# Nanobody mutations against a Burkholderia PemK/MazF family toxin

This site on a Burkholderia type II toxin-antitoxin system PemK/MazF family toxin poses a problem of mixed chemistry. Aromatic and aliphatic side chains, mostly on loops, lie among charged and polar groups, so a binder has to cover greasy surface without leaving those groups buried and unpaired. All structures and binding changes described here come from computation, not from laboratory measurement.

Target sequence: MTMINWWESVARGDIVWCWFPNVPSMDRPAKPRPAFVMKVYPPVNDYSGNRVMVAYGTSKTTMRYPWDVIISPYVWVDTGLATVTRFDFTQRVAMPFTDQWFAVPDWNSRATTPILGRAPIDDPAFAADLTRAIGAGSAKMKADDAAAAAKAASSGSS

Starting nanobody: QVQLQESGGGLVQPGGSLRLSCAASGSVSSILGMGWYRQAPGKQREPVAISNQYGSTRYAEPVKGRFTISRDNAQNKVYLQMNSLKPEDTAVYYCWLVQLGRPDPSWGQGTQVTVSS

This is the structural model for those sequences.
């Protein structure tokens, strides 16, 4: 794994090109997708680099849930998104910011990093929308975990 | 499908005013943004005024203070009030709309604005 200056530049609110894994198996997907950088964890030692918490991005936008933020590149021009994208804050994963999980977009010959652009996190209305979505996402994840635990407990008969 | 129809273009003297209208019809879902672009002869289509999903507005620098975008959500209309018009505002003006569930904007056919003495 080659250390590139990527991890010195990544910040909360960046939109990144990501091999977003299936959780908890951590299987790599067939293709990269946009992901929203929720948090950057600084290195724990000189060789570990930044880790990032990212939220899942999809072009499937026929639904809007309380845990979603929708970003259109036609409205927010600095995002680097190719199309209207839904970021789902129930799907989060923390990973090293390395080429194991992130890719320079091959469709952009000028790109030198996995960072596509930035979400408008300095806009107060967007920031409020983001806070709502993250909170709703955390609540949904907690509810789903509780339901899964209850279901596993009840299916232990036989 | 959404269809957009612009109106209100025309010929006006420098310093004059025009009000453009755009009516959206068809299956309009949640609007993520709407506004106006323009294209002058030999130039690329450029943004003029954008209303985002939160109702806040942005204007291109050449039109700030002179143009005002507004919306009538009950009638699915957007307007562009253009004051203090200059010859460099001459262009075809296009309404556009981005909505949930569609990957690309819907565009109107355009309305010509000509500013000349």
């Amino acid at each position: 794994m080659t250390m590139i200056n990527w991890w010195e530049s990544v910040a909360r609110g960046d939109i990144v090109w990501c091999w977003f894994p299936n959780v908890p198996s951590m299987d790599r997907p067939a293709k990269p997708r946009p992901a929203f950088v929720m948090k950057v964890y600084p290195p724990v030692n000189d060789y570990s680099g930044n880790r990032v918490m990212v939220a899942y991005g999809t072009s499937k936008t026929t639904m809007r849930y309380p845990w979603d933020v929708i970003i259109s590149p036609y409205v927010w021009v600095d995002t680097g998104l190719a199309t209207v994208t839904r970021f789902d804050f129930t799907q989060r994963v923390a990973m090293p910011f390395t080429d194991q999980w992130f890719a320079v977009p091959d469709w952009n010959s000028r790109a030198t990093t996995p960072i596509l652009g930035r979400a408008p996190i300095d806009d107060p209305a967007f920031a409020a929308d983001l806070t709502r979505a993250i909170g709703a996402g955390s609540a949904k994840m907690k509810a789903d975990d509780a339901a899964a635990a209850a279901k596993a407990a009840s299916s232990g008969s036989s | 499908q959404v269809q957009l129809q612009e109106s209100g273009g025309g010929l006006v003297q420098p310093g004059g005013s025009l009000r453009l209208s755009c009516a959206a019809s068809g299956s309009v879902s949640s609007i993520l943004g709407m506004g106006w672009y323009r294209q002058a002869p030999g130039k690329q289509r450029e943004p003029v005024a954008i209303s985002n999903q939160y109702g806040s507005t942005r204007y291109a620098e050449p039109v700030k203070g002179r143009f005002t975008i507004s919306r009538d959500n009950a009638q699915n209309k957007v307007y562009l009030q253009m004051n203090s018009l200059k010859p460099e505002d001459t262009a075809v003006y296009y309404c556009w709309l981005v909505q949930l569930g569609r990957p690309d904007p819907s565009w109107g056919q355009g309305t010509q604005v000509t500013v000349s003495s």

Residues are numbered sequentially along each chain, not by an antibody scheme. Mutations are always in the nanobody, and each step is compared with the current lead, initially the starting design.

Step 1. V28I+Q53E+V98A+L100M improves predicted binding and becomes the current lead. In CDR2, Gln53 hydrogen-bonds to the target's Trp76 and Ile70 backbone, whereas Glu53 forms a salt bridge with target Arg64. In CDR3, the longer, flexible Met100 keeps the leucine's contact with target Ile70 and exchanges Thr61 for Met63 and Arg64. Ala98 gives up packing on target Tyr74, and position 28 has no steady contact before or after. The two new contacts with Arg64 are plausible contributors, but no mutation is isolated.

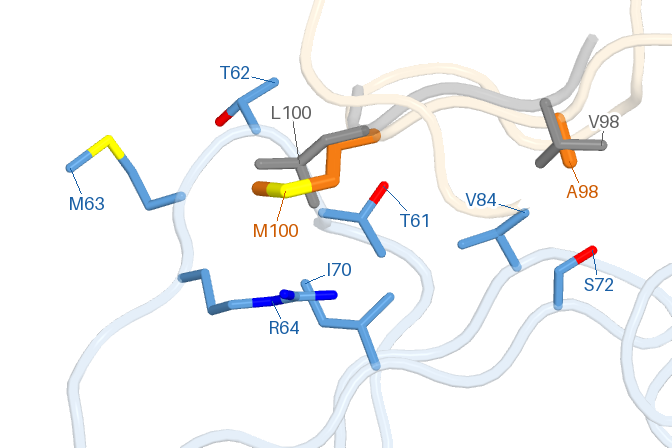
L100M and V98A near target Thr61, Met63, Arg64, Ile70 and Ser72, with old side chains gray, new ones orange and target residues blue. Each close-up shows one of several predicted models, with close polar atoms joined by dashes; the text follows the consensus of the predictions, so the two can differ.

Step 2. Y54N+R58Y+G101L+R102F gives a large predicted loss. In the lead, CDR2's Tyr54 packs against target Trp76, Ala125, Phe126 and Asp129 and hydrogen-bonds to the last of these. Arg58 pairs with target Asp78, Gly101 hydrogen-bonds through its backbone to target Thr61, and Arg102 only grazes the surface. The variant cannot be placed reliably, so it is unclear which contacts fail.

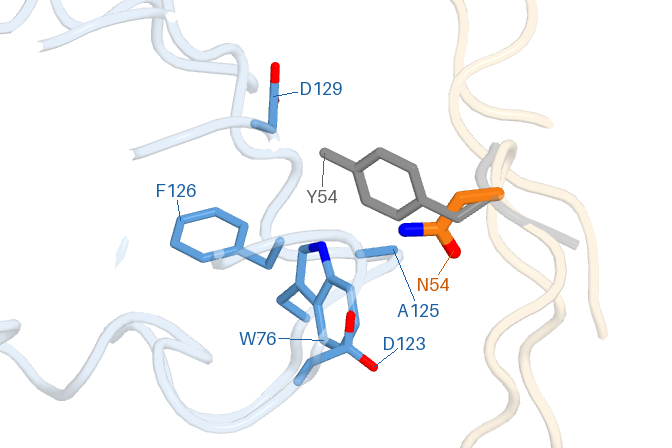
Y54N with target Trp76, Ala125, Phe126 and Asp129.

Step 3. With E53D+Y54A+R58A+M100T, predicted binding is greatly reduced. Asp53 still reaches target Arg64, but Ala54 merely brushes Ala125, Ala58 loses the Asp78 salt bridge, and Thr100 keeps only Ile70. Lost packing at positions 54 and 100 is a likely cause, though the effects cannot be separated.

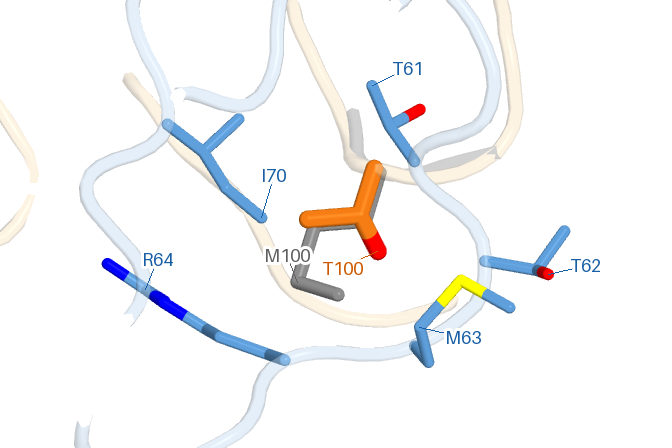
M100T with target Thr61, Met63, Arg64 and Ile70.

Step 4. I50L reduces predicted binding. Both isomers pack on target Val75 from CDR2, so the contacts do not explain the loss. Isoleucine branches closer to the backbone and may simply fit better.

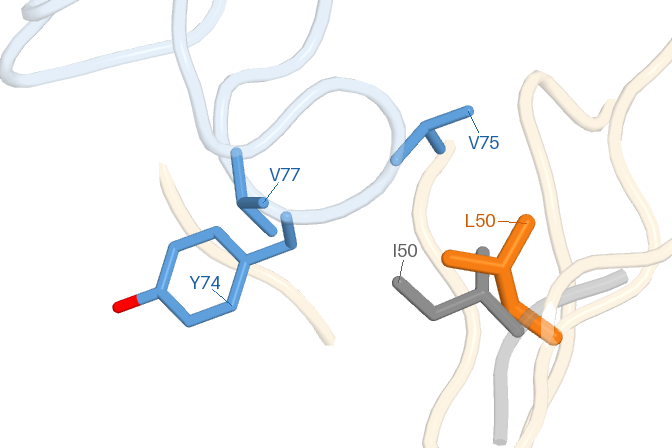
I50L with target Tyr74, Val75 and Val77.

Step 5. P105L brings a predicted loss. Leucine still packs on target Tyr74 from CDR3, but the nanobody's Tyr37 and Trp96 lose their contacts with that ring. New contacts elsewhere, including a hydrogen bond from the nanobody's Asp104 to Tyr74, do not compensate. Proline's rigidity may help hold the loop and its neighbors around the ring.

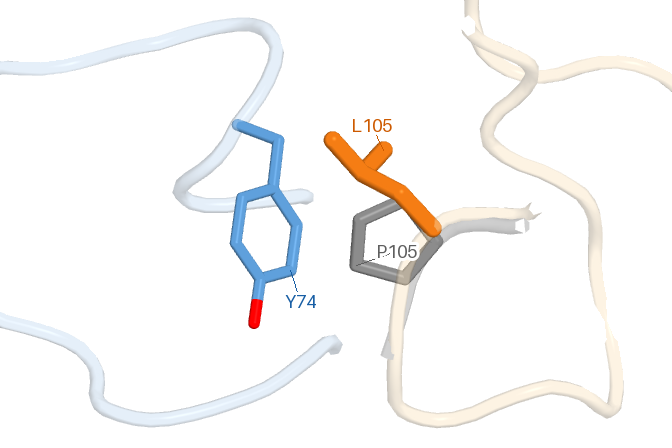
P105L with target Tyr74.

Step 6. E53R sharply reduces predicted binding. The charge reversal puts a positive group beside target Arg64, where there had been a salt bridge. Arg53 pairs with target Asp129 instead, while the nanobody's Tyr54 loses its packing on Trp76 and Phe126. Repulsion and the disturbed tyrosine probably both contribute.

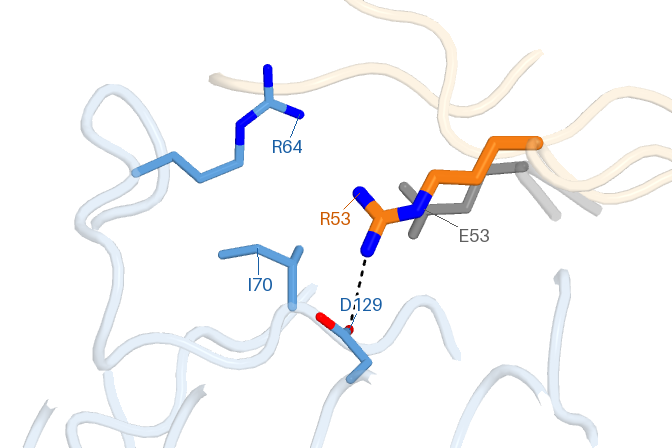
E53R with target Arg64, Ile70 and Asp129.

Step 7. N52L causes a large predicted loss. Asn52 in CDR2 makes only light contact with target Val75 and Trp76, yet the leucine variant has no dependable binding pose. The contacts offer little explanation; the small polar side chain may help shape the loop carrying Glu53 and Tyr54.

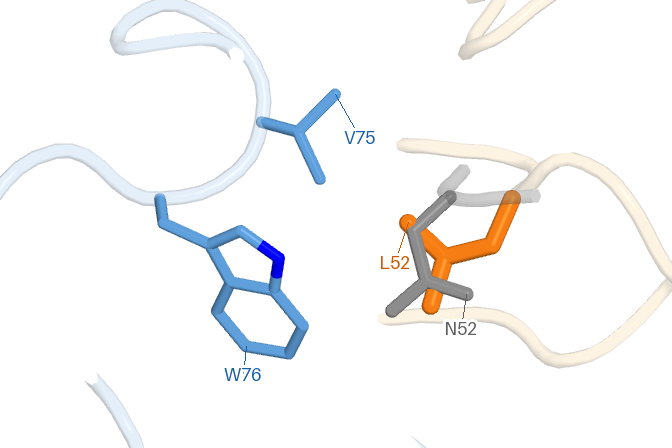
N52L with target Val75 and Trp76.

Step 8. R58T yields a predicted gain and is carried forward. The salt bridge to target Asp78 disappears and Thr58 makes no steady contact, so the gain is not explained by new interactions. An exposed ion pair can be worth little once the costs of shedding water and immobilizing a long side chain are paid.

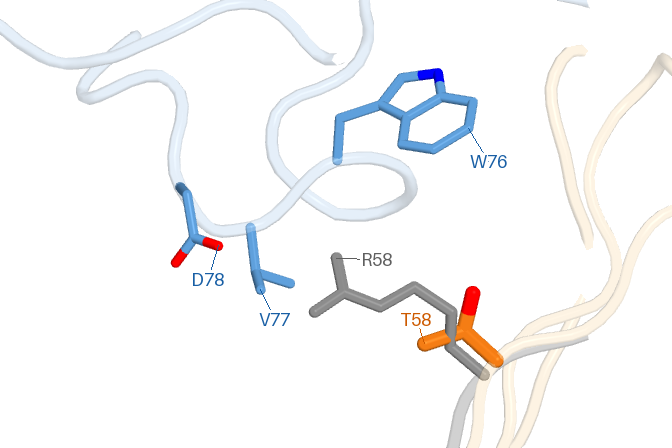
R58T with target Trp76, Val77 and Asp78.

Step 9. Under L32M+M100W+G101N+P105W, predicted binding is heavily reduced. In the lead, CDR1's Leu32 packs on target Ile70 and Val84, while the three CDR3 positions engage Thr61, Met63, Arg64, Ile70 and Tyr74. Two tryptophans could crowd this surface, but without a reliable pose that remains a guess.

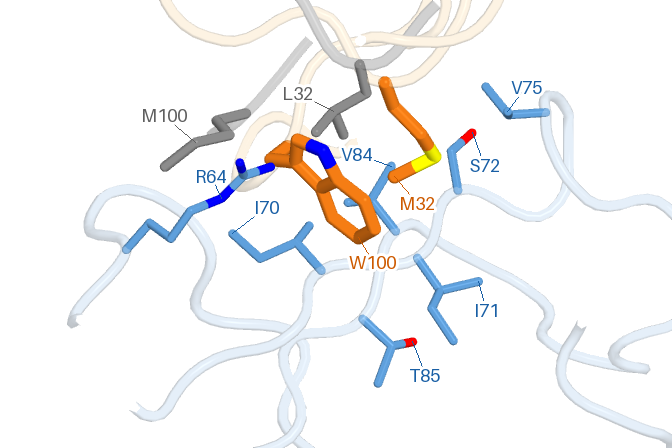
M100W and L32M, overlaid on the earlier design's pose, with target Arg64, Ile70, Ser72 and Val84.

Step 10. Y54T produces a large predicted loss. Threonine only skims target Ala125, giving up the packing on Trp76, Phe126 and Asp129 and the hydrogen bond to Asp129. It has a hydroxyl but lacks tyrosine's reach and flat surface. This single mutation shows how much the modelled interface depends on Tyr54.

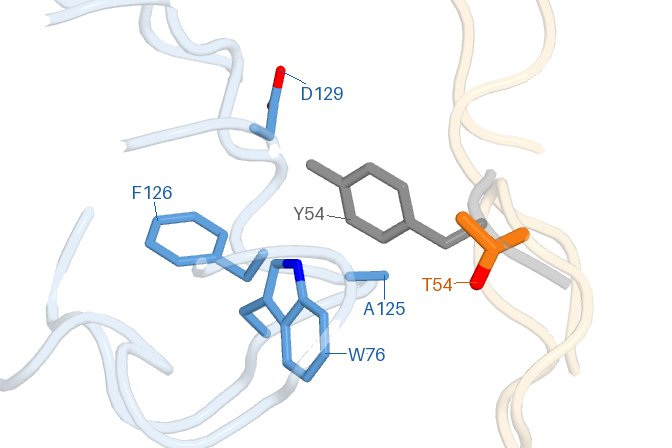
Y54T with target Trp76, Ala125, Phe126 and Asp129.

Step 11. For Y54W+Q99N+G101Q+P103A, predicted binding is reduced. Trp54 still packs on target Ala125, Phe126 and Asp129, but loses Trp76 and the hydrogen bond. Gln101 lets go of target Thr61, although the backbone of Met100 picks up a bond there. Ala103 trades proline's packing on target Thr83 and backbone bond with Val84 for a backbone bond to Thr83, and position 99 stays marginal. The retained aromatic packing may be why the loss is smaller than with Y54T.

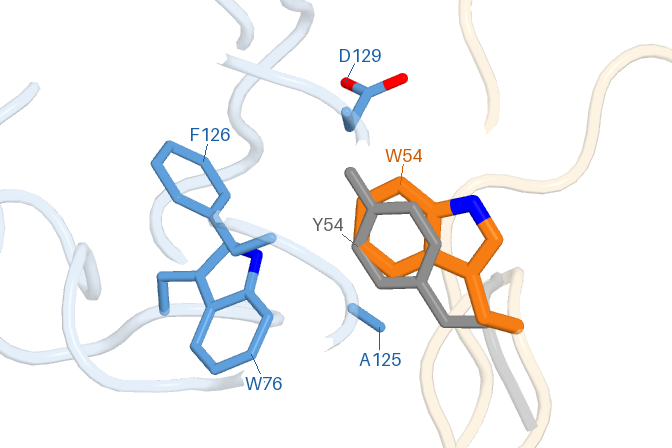
Y54W with target Trp76, Ala125, Phe126 and Asp129.

Step 12. N52I+Y54R+G101H+P103S results in a large predicted loss. It replaces the tyrosine and its nearby asparagine in CDR2, along with the CDR3 residues whose backbones bond to target Thr61 and Val84. No trustworthy pose emerges, and no single mutation can be blamed.

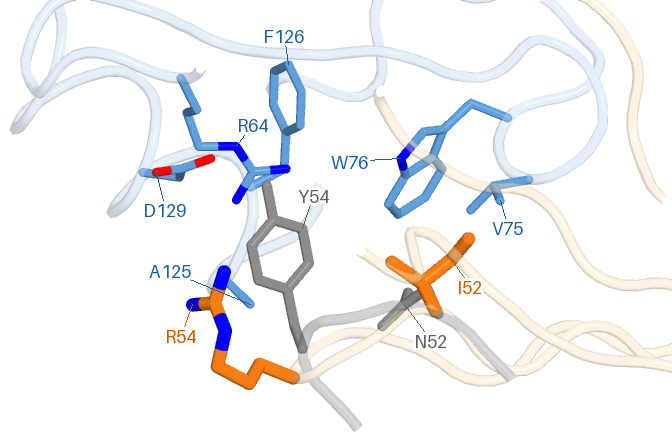
Y54R and N52I, overlaid on the earlier design's pose, with target Val75, Trp76, Phe126 and Asp129.

Step 13. L32R+Y54F+M100L+G101P leaves predicted binding much reduced, and the variant's placement is uncertain. Arg32 brings a charge to a position that had packed on target Ile70 and Val84. Phe54 lacks the hydroxyl for Asp129, Leu100 reverses an earlier mutation, and Pro101 restricts the backbone and removes its NH beside Thr61. Any of these could contribute.

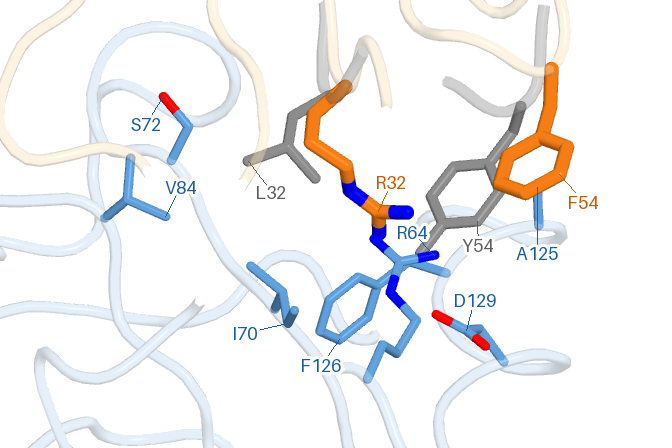
L32R and Y54F, overlaid on the earlier design's pose, with target Ile70, Val84, Phe126 and Asp129.

Step 14. I50L, now on the lead containing Thr58, gives a large predicted loss. Leucine again packs on target Val75, but the nanobody's Tyr37 loses Tyr74 and its Glu53 comes close to the like-charged target Asp129. A small change of shape here appears to shift contacts elsewhere.

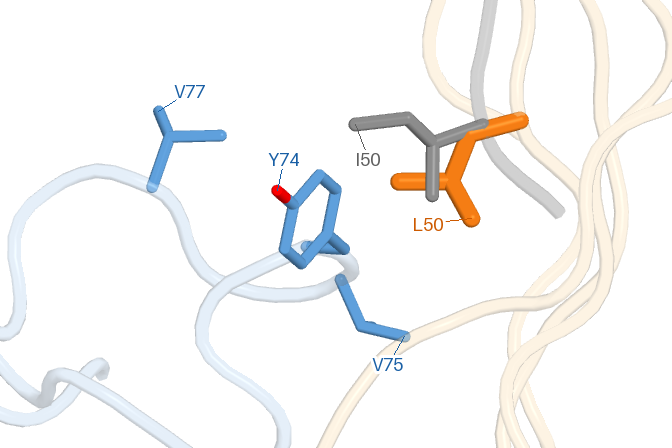
I50L with target Tyr74, Val75 and Val77.

Step 15. W96M improves predicted binding, and the variant becomes the current lead. At the base of CDR3, methionine keeps tryptophan's packing on target Tyr74 but gives up Val75. Two framework residues gain contacts: Tyr37 hydrogen-bonds to the Tyr74 backbone, and Pro47 packs on target Val77. The slimmer side chain may let the framework settle closer.

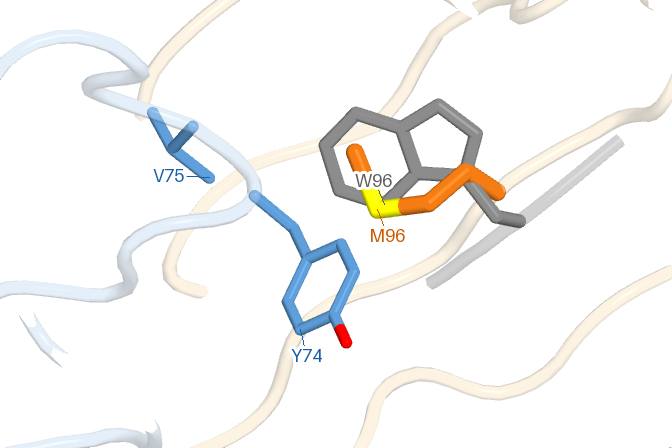
W96M with target Tyr74 and Val75.

Step 16. E53N leads to a predicted loss. The shorter, neutral asparagine gives up the salt bridge with target Arg64 and finds no steady partner. Together with E53R, this suggests that negative charge matters here, with removal costing less than reversal.

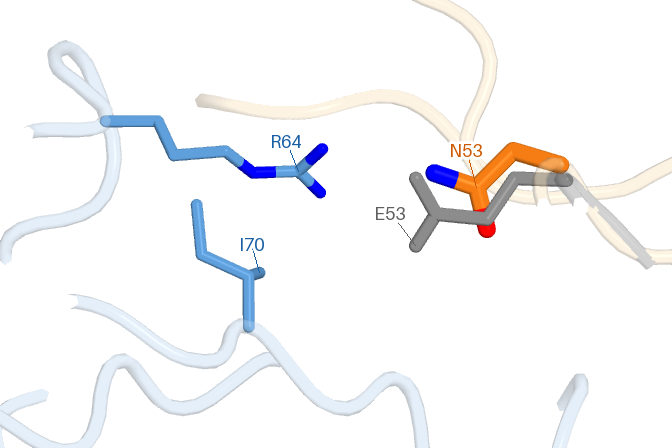
E53N with target Arg64 and Ile70.

Step 17. N52D+Y54H+T58D+G101N strongly reduces predicted binding. Asp52 packs on target Trp76, as asparagine does in this lead, but lies near Asp123, and the nanobody's Glu53 approaches Asp129. His54 keeps the Asp129 hydrogen bond but packs only on Ala125. Asp58 loses threonine's light contacts, and Asn101 loses the bonds to target Thr61, where the Met100 backbone gains one. Acidic repulsion and reduced packing are plausible causes, neither isolated.

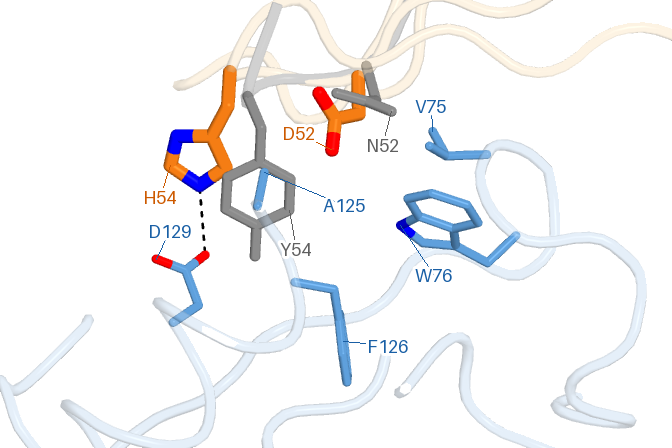
Y54H and N52D with target Val75, Trp76, Ala125, Phe126 and Asp129.

The best design overall comes from step 15 and carries V28I+Q53E+R58T+W96M+V98A+L100M. Its interface is modelled with confidence, and its predicted binding is greatly improved over the start.

Final nanobody: QVQLQESGGGLVQPGGSLRLSCAASGSISSILGMGWYRQAPGKQREPVAISNEYGSTTYAEPVKGRFTISRDNAQNKVYLQMNSLKPEDTAVYYCMLAQMGRPDPSWGQGTQVTVSS

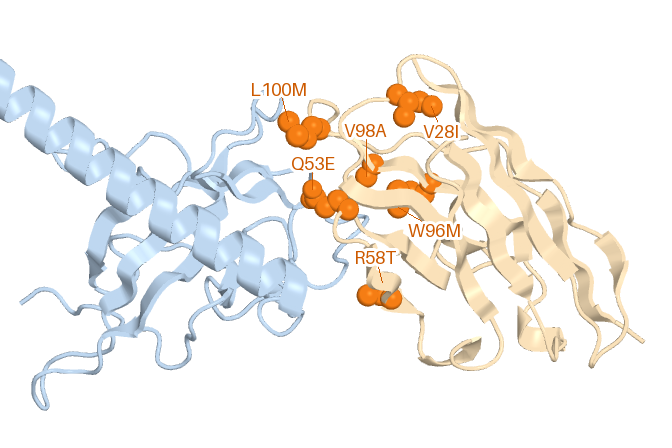
The whole final complex, with the target pale blue, the nanobody pale orange and side chains that differ from the start as orange spheres.

Against this target, the predictions favor tyrosine at nanobody position 54, packing on target Trp76, Ala125 and Phe126 while hydrogen-bonding to Asp129, and an acidic residue at 53 facing target Arg64. Target Tyr74 is best surrounded by the nanobody's Tyr37, Met96, Pro105 and Trp107, with methionine preferred to tryptophan at 96. Isoleucine suits position 50 against target Val75, asparagine suits 52, and threonine does better than arginine at 58.

The favored design also covers target Ile70 with Leu32 and Met100, and uses the backbones of Gly101 and Pro103 to bond to target Thr61, Thr83 and Val84, though these positions were only ever changed in combination. The predictions argue against a small residue at 54, a positive charge at 53, and leucine at 50, 52 or 105. More tentatively, they also discourage replacing Gly101 or adding acidic groups near target Asp123 and Asp129.